Q: What surface of the target, eugenol synthase 1, does this 63-residue minibinder cover?

Target: MSKNKRSSRSMAVAKPKVKTSTIYLFLHIFQLIINKHERCFRSSLAVLVYEEDIGVFTIKVATDPRACNRVVIYRPAANLISQLELISLWEKKTGRSLNKVHVPEEEMVTLSESLPDPENIPISILHSVFVKGVTANFEVGEDDVEASALYPDLKVTTIDELLNIFLCNPPKPVSAAFE

Starting binder: MEIKVEQVETEDGEKVLIYIDGELVAIADKEDFEKEFGNPEAIKNFSEKEMVEVLRRLFRAMF

The predicted pose of the binder on its target:
């Protein structure tokens, strides 16, 4: 798991007993897609989650003896989506077409290496999430347990629900956070 | 649920470490934490709902 990519100059969160290969919030990734970074990169599936759901999950795992000394996997199936599917759902909900540009993986890598900080960061994130699929394609150990097995009744806010939330409160442009 | 807070000096500055039932759940820069939430020690008395909100805001700030 990549714990080393937390912000070094702002707030950081550690989850030493909870293993996600990488947690990406729906809000942050959605901001990248709908602003200047709305490029279509093809199509590994990604798990994009609601930060309140992770907050509830974190407390449950921290207080649960069944999770002691175990890795608990958080990748709810209801939040699995490709970049193209996410864009298509947003277009349907807004009634608008986004300008989509297909970018091959090699071009993404070249761009991420040639752009200066912080301009390279959004490209690197989108490559990790939607080309490498780091939120979903990690190996699961024999002693690992899925969050859904421990907490079958835990609320999961779906992609459809998240898009509805943001119809009324569009997220701020991610470029403001990176620039 | 038992909340514990440690404030520590590291190479990258002062950090706030948050534990729930002995499990480390969050590390934040002290300066940034204080701007957002005030005194780190005050969260020791937070309810589960209040701690969900703290964690939600910390996760949002990671990116």
């Amino acid at each position: 798991m990549s714990k080393n990519k937390r912000s070094s100059r702002s707030m950081a969160v550690a989850k030493p007993k909870v293993k996600t290969s990488t947690i990406y919030l729906f809000l942050h990734i959605f901001q990248l897609i709908i602003n200047k970074h709305e490029r279509c990169f093809r199509s590994s599936l990604a798990v994009l989650v609601y930060e309140e759901d992770i907050g509830v999950f974190t407390i449950k795992v921290a207080t649960d003896p069944r999770a002691c000394n175990r890795v608990v996997i958080y990748r709810p199936a209801a939040n699995l989506i490709s970049q193209l599917e996410l864009i298509s759902l947003w277009e349907k909900k807004t009634g608008r077409s986004l300008n989509k540009v297909h970018v091959p993986e090699e071009e993404m890598v070249t761009l991420s290496e040639s752009l200066p900080d912080p301009e390279n960061i959004p490209i690197s994130i989108l490559h990790s999430v939607f080309v490498k699929g780091v939120t979903a394609n990690f190996e699961v150990g024999e002693d690992d347990v899925e969050a859904s097995a421990l907490y079958p009744d835990l609320k999961v806010t779906t992609i459809d629900e998240l898009l509805n939330i943001f119809l009324c409160n569009p997220p701020k442009p991610v470029s403001a956070a990176f620039e | 649920m038992e909340i514990k807070v440690e404030q520590v000096e590291t190479e990258d500055g002062e950090k706030v470490l948050i534990y729930i039932d002995g499990e480390l759940v969050a590390i934040a820069d002290k300066e940034d934490f204080e701007k957002e939430f005030g005194n780190p020690e005050a969260i020791k008395n937070f309810s589960e709902k209040e701690m969900v909100e703290v964690l939600r805001r910390l996760f949002r700030a990671m990116f």

A: It covers the target's helical face from Glu51 to Thr63, a patch around Leu27 and His28, and a loop near Met11. The binder's third helix supplies many of the contacts, helped by its strands. All structures and outcomes here are model predictions, not experimental findings.

Q: Does the candidate with A26I and R56A tighten or loosen the modelled complex?

A: It tightens it and becomes the parent sequence. Ala56 still touches target Glu51 and Glu52 but gives up arginine's salt bridge to Glu51, while Ile26 loses alanine's contact with target Val13. That bridge seems dispensable, though the contacts do not explain the gain.

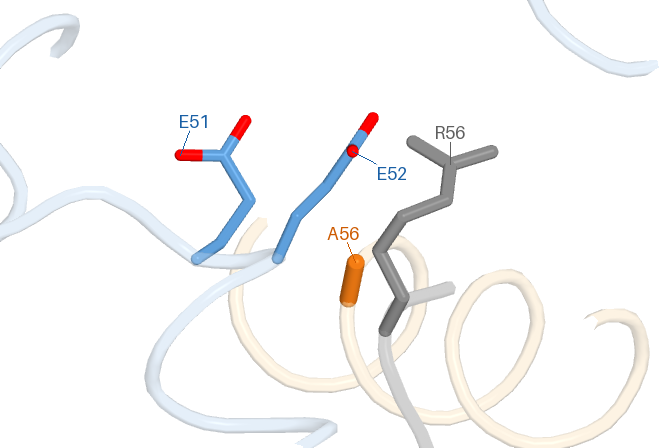
R56A beside target Glu51 and Glu52, with the old side chain gray, the new one orange and target residues blue. In every panel, a dashed line is a polar contact in that particular model; only those that persist from model to model count as bonds in the text.

Q: I need a binder at least as good as the parent sequence. Does E36R with A56K and R60K clear that bar?

A: No, it is predicted to fall far short. Arg36 gains contact with target Met11, and Lys56 forms a salt bridge to target Glu52. Lys60, however, lacks arginine's packing on target Leu27 and its bridge to Glu51, so positive charge alone may not suffice there.

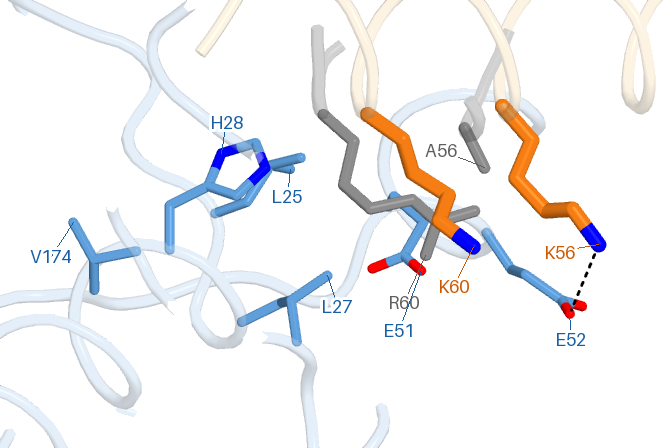
R60K and A56K near target Leu27, His28, Glu51 and Glu52.

Q: Does I20T with F37W reduce binding?

A: Yes, predicted binding drops. Ile20 rests on target Ala62, whereas the smaller, polar threonine only grazes Ile59 and Thr63. Neither residue at binder position 37 makes steady contact, so lost hydrophobic packing at 20 is a plausible cause.

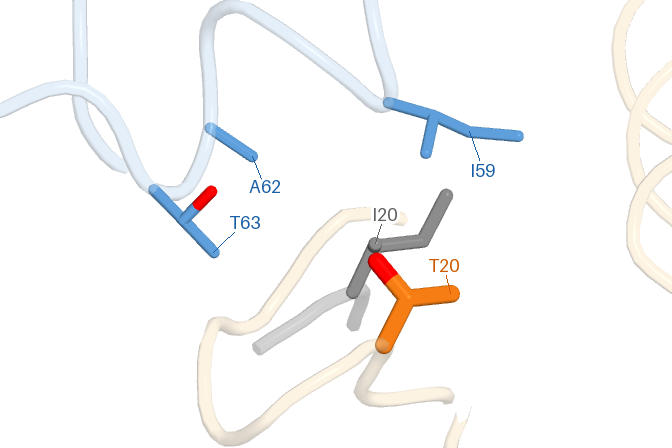
I20T beside target Ile59, Ala62 and Thr63.

Q: What do R60F and F63S do to binding?

A: They greatly impair it in the model. Phe60 lies against target Leu25, Leu27 and His28 but cannot supply the salt bridge to Glu51. Ser63 trades aromatic packing on target Tyr24 and His28 for a hydrogen bond to His28. Either loss could matter.

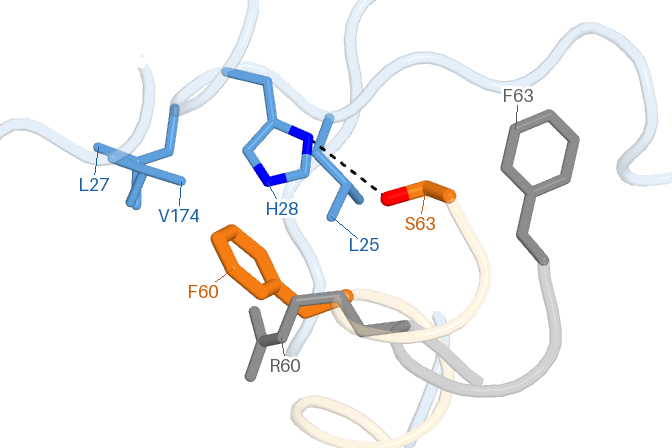
R60F and F63S near target Leu25, Leu27 and His28, with the old binder laid onto the new pose.

Q: Is R57K with R60F beneficial, detrimental or neutral?

A: Strongly detrimental, by prediction. The model cannot place this candidate reliably, so its contacts are unknown. Binder Arg57 has no steady target partner to lose, which casts suspicion on removing Arg60.

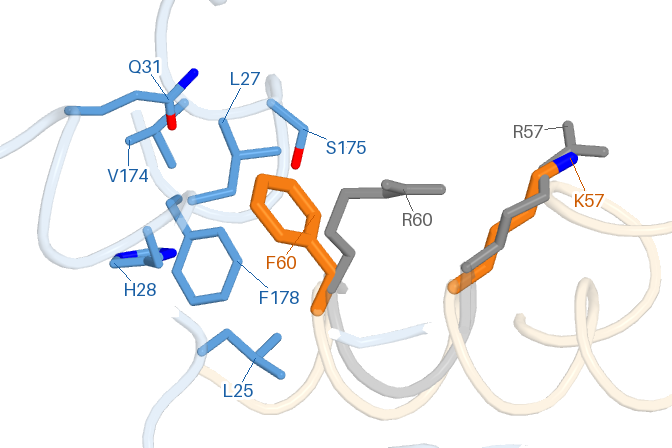
R60F and R57K, shown with target Leu25, Leu27, His28 and Gln31.

Q: Would you rate I26A, E36Q and L55I together as positive, negative or null for affinity?

A: Positive, the model suggests, and this becomes the parent sequence. Like leucine, Ile55 sits on target Gly55, Thr58 and Ile59, where its branched shape may fit better. The restored Ala26 brushes target Val13, position 36 stays free of steady contact, and binder Phe63 gains target Ile125. No single edit can claim the credit.

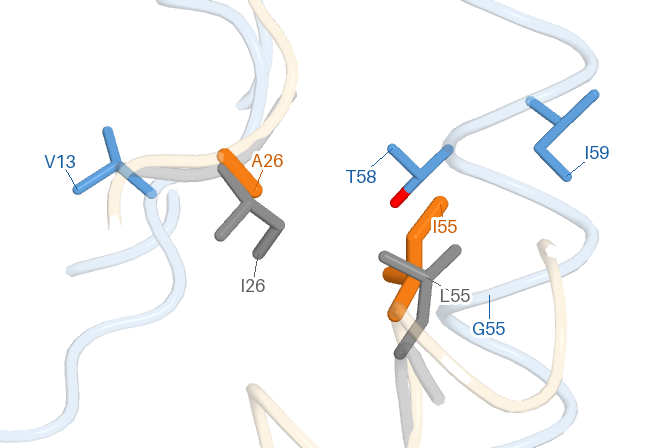
L55I and I26A with target Val13, Gly55, Thr58 and Ile59.

Q: Do Q36G, E48R and L58F tighten or loosen the modelled complex?

A: They loosen it greatly, and the binder shifts position. Phe58 packs against target Met11 and Val13, where leucine only skims Ala12, but Arg48 loses most of glutamate's contact with target Ile59. Gly36 makes no steady contact, although glycine could destabilize the binder's first helix.

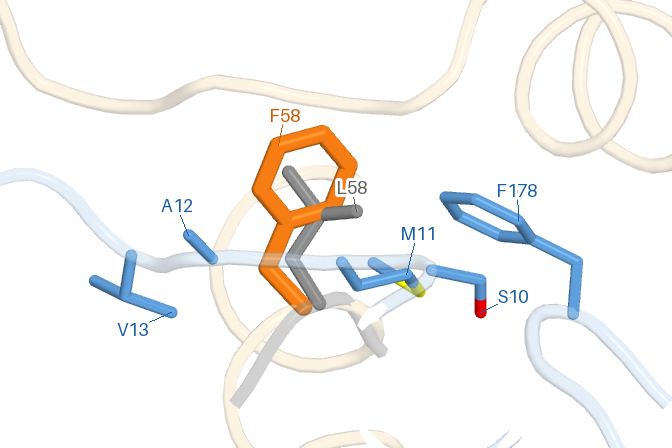
L58F near target Met11, Ala12 and Val13.

Q: Does the candidate with M1F, V25T and A28I at least match the parent sequence?

A: No, it is predicted to be far weaker, with no dependable placement. In the parent sequence, Val25 packs on target Thr58 and forms a backbone hydrogen bond with Ala14, while Met1 and Ala28 offer little contact. A polar group at 25 might disturb that packing, or the bulkier replacements might strain the fold.

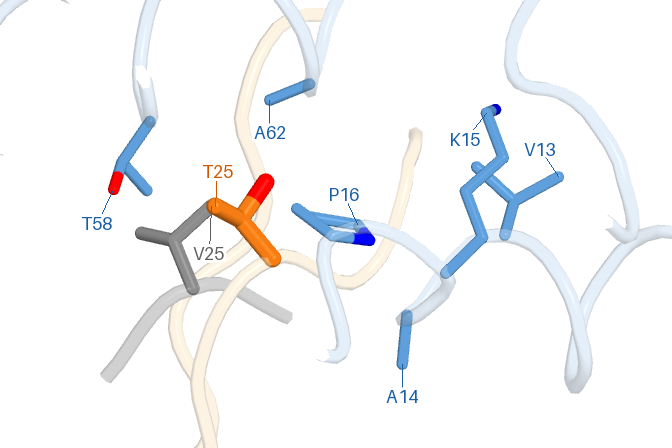
V25T with target Ala14, Thr58 and Ala62.

Q: Does D32E with R60A reduce binding?

A: Yes, computed binding declines. Ala60 keeps the backbone hydrogen bond to target His28, which needs no particular side chain, but loses the Leu27 packing and Glu51 salt bridge. Binder position 32 has no steady contact either way, again pointing toward Arg60.

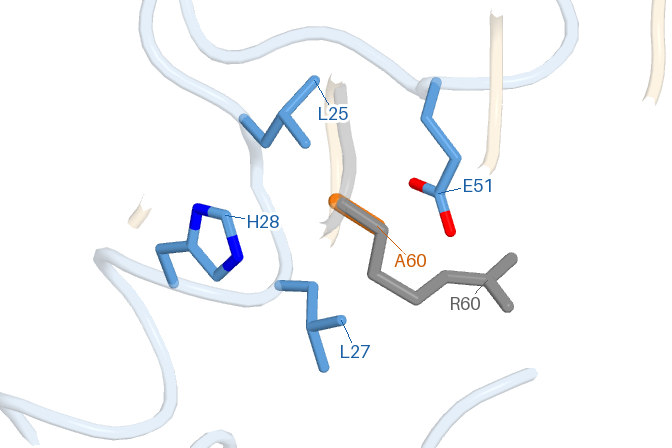
R60A near target Leu27, His28 and Glu51.

Q: What do E23K, A26I and A56R do to binding?

A: They sharply impair predicted binding. Lys23 keeps glutamate's contact with target Ala62, hydrogen-bonds to its backbone and reaches Lys15 and Cys68. Arg56 regains its bridge to target Glu51, and Ile26 grazes target Ala12 instead of Val13. Binder Val25 loses target Thr58, however, and placing lysine near the target's lysines may also be costly.

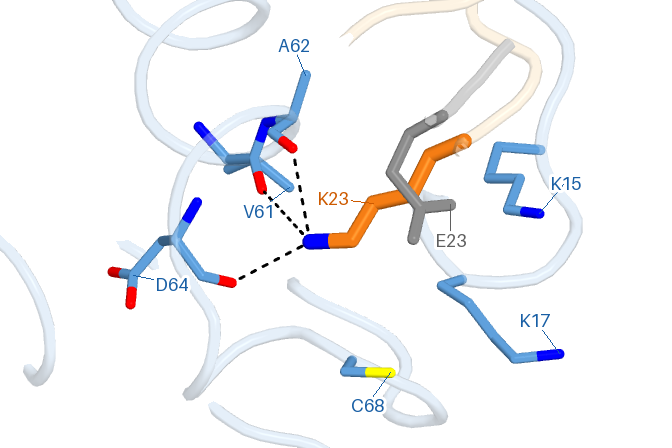
E23K among target Lys15, Lys17, Ala62 and Cys68.

Q: Which label suits Q36E with L58D: beneficial, detrimental or neutral?

A: Beneficial in the model, making it the parent sequence. Neither new residue holds a steady target contact, and Leu58's faint touch on target Ala12 disappears. The binder shifts, its Val52 gaining target Glu52 and its Phe63 losing target Ile125. Added negative charge might suit the target's basic N-terminal stretch, but no specific contact establishes that.

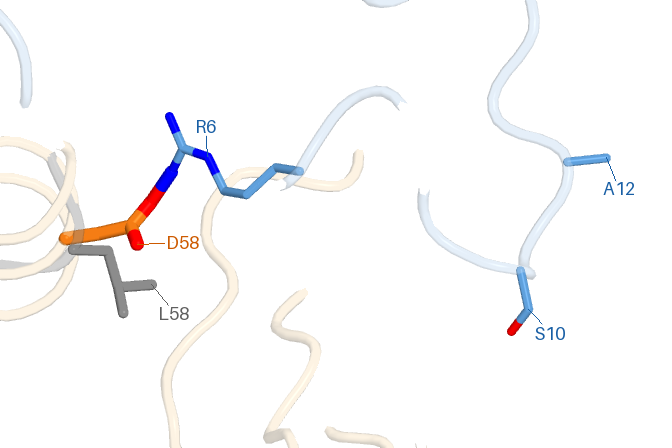
L58D with target Arg6, Ser10 and Ala12.

Q: Is I55A with R60Q positive, negative or null for affinity?

A: Strongly negative, most likely, as the model finds no convincing arrangement. Alanine has less surface to cover target Gly55, Thr58 and Ile59, and neutral glutamine cannot form a salt bridge with target Glu51. Both edits may weaken the third helix's hold.

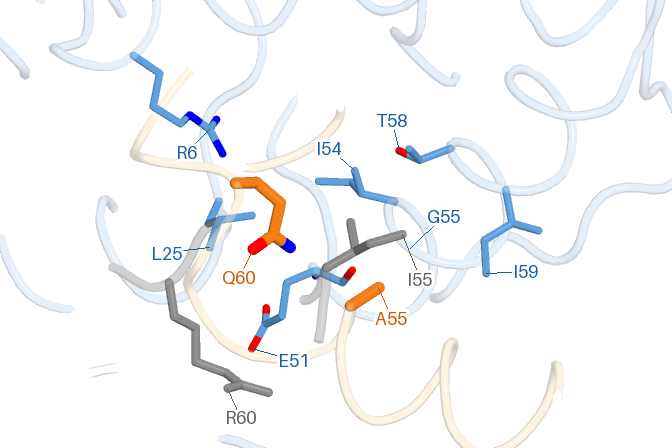
R60Q and I55A laid onto the earlier design's pose, with target Glu51, Gly55, Thr58 and Ile59.

Q: Does E23K with R60F tighten or loosen the modelled complex?

A: It loosens it greatly, leaving the binder's position uncertain. In the parent sequence, Glu23 packs on target Lys17 and Ala62 and hydrogen-bonds to the Lys17 backbone. Reversing its charge while removing Arg60's bridge plausibly upsets two separate anchors.

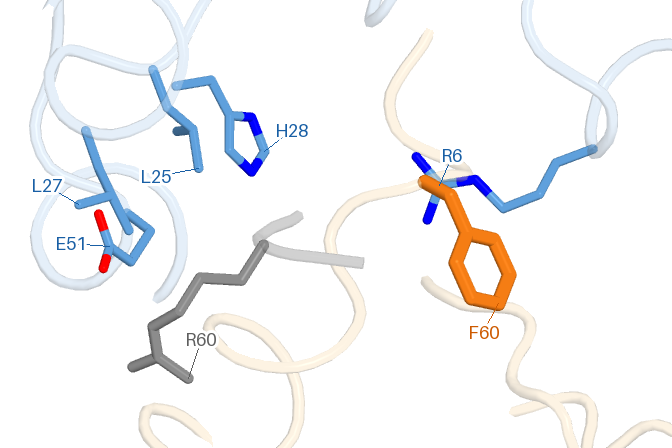
R60F laid onto the earlier design's pose, with target Leu27, His28 and Glu51.

Q: Does I20T with R60L meet the standard of the parent sequence?

A: No, the prediction falls far below it and gives no trustworthy placement. Threonine offers target Ile59 and Ala62 less hydrophobic surface than Ile20 does. Leucine might suit target Leu27, but it cannot pair with Glu51 as Arg60 does.

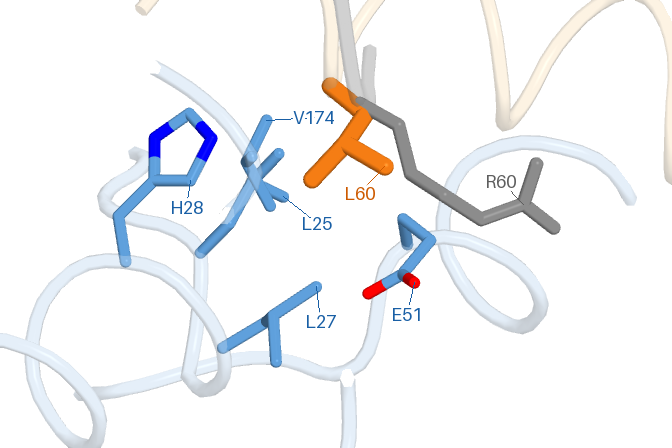
R60L near target Leu25, Leu27, His28 and Glu51.

Q: Does I20A with L24K reduce binding?

A: Yes, the expected loss is large. Ala20 gives up target Ile59 and scarcely reaches Ala62, while position 24 has no steady contact before or after. The binder moves and its Phe59 loses target Ile23. As with threonine, position 20 may simply be underfilled.

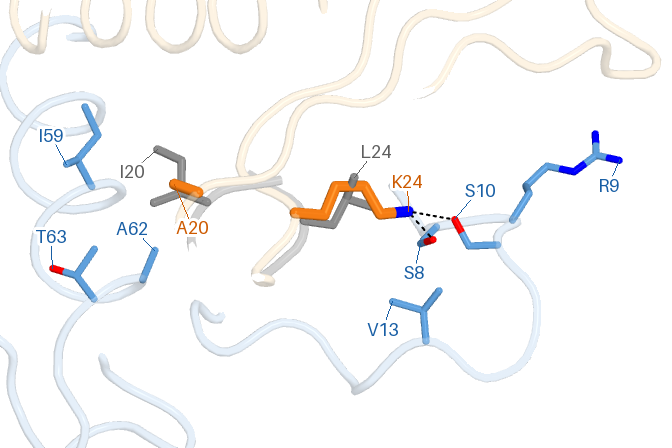
I20A and L24K, shown with target Val13, Ile59, Ala62 and Thr63.

Q: What do E23Q and I55E do to binding?

A: They severely impair it in the model, which settles on no reliable pose. Gln23 removes a negative charge beside target Lys17. Glu55 introduces one where isoleucine covers target Gly55, Thr58 and Ile59, and burying charge on that nonpolar patch is probably costly.

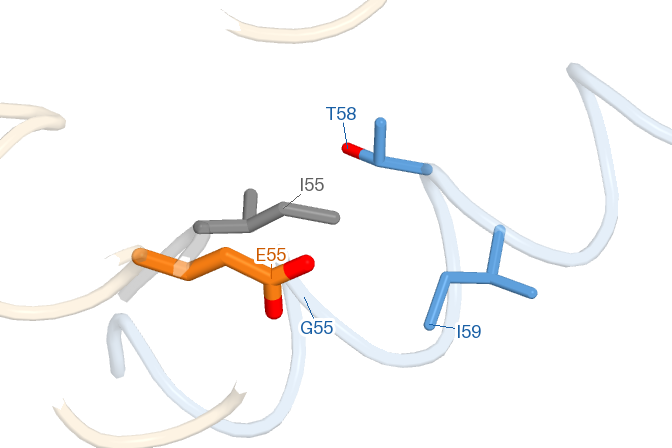
I55E laid onto the earlier design's pose, with target Gly55, Thr58 and Ile59.

Q: Which design comes out best overall?

A: The candidate from Q36E with L58D. Since positions 26 and 36 revert, it differs from the start only by L55I, R56A and L58D. Its predicted binding is far better than the starting binder's, and its modelled interface is confident.

Final binder: MEIKVEQVETEDGEKVLIYIDGELVAIADKEDFEKEFGNPEAIKNFSEKEMVEVIARDFRAMF

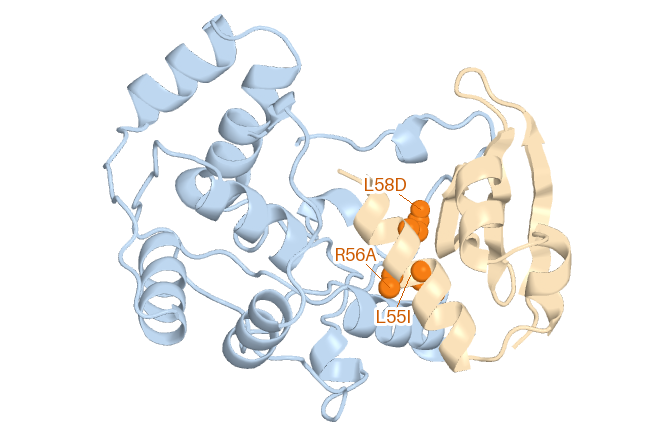
The whole final complex, with the target pale blue, the binder pale orange and side chains that differ from the start as orange spheres.

Q: What does this target want from a binder?

A: The predictions favor hydrophobic cover for the target's helix: binder Ile55 over Gly55, Thr58 and Ile59, Ile20 against Ile59 and Ala62, and Val25 on Thr58. Binder Val52 also lies on that helix, and binder Phe59 contacts target Thr20, Ile23, Leu25 and Ile54, though neither is tested by an edit.

They also favor Arg60, which combines packing on target Leu27 with a salt bridge to Glu51, and Glu23 beside target Lys17. Alanine suffices at binder position 56, and aspartate is accepted at 58.

They argue against replacing Arg60, even with lysine, against small or polar residues at 20 and 55, and against removing the negative charge at 23. Every candidate combines edits, so these preferences are inferred from recurring patterns.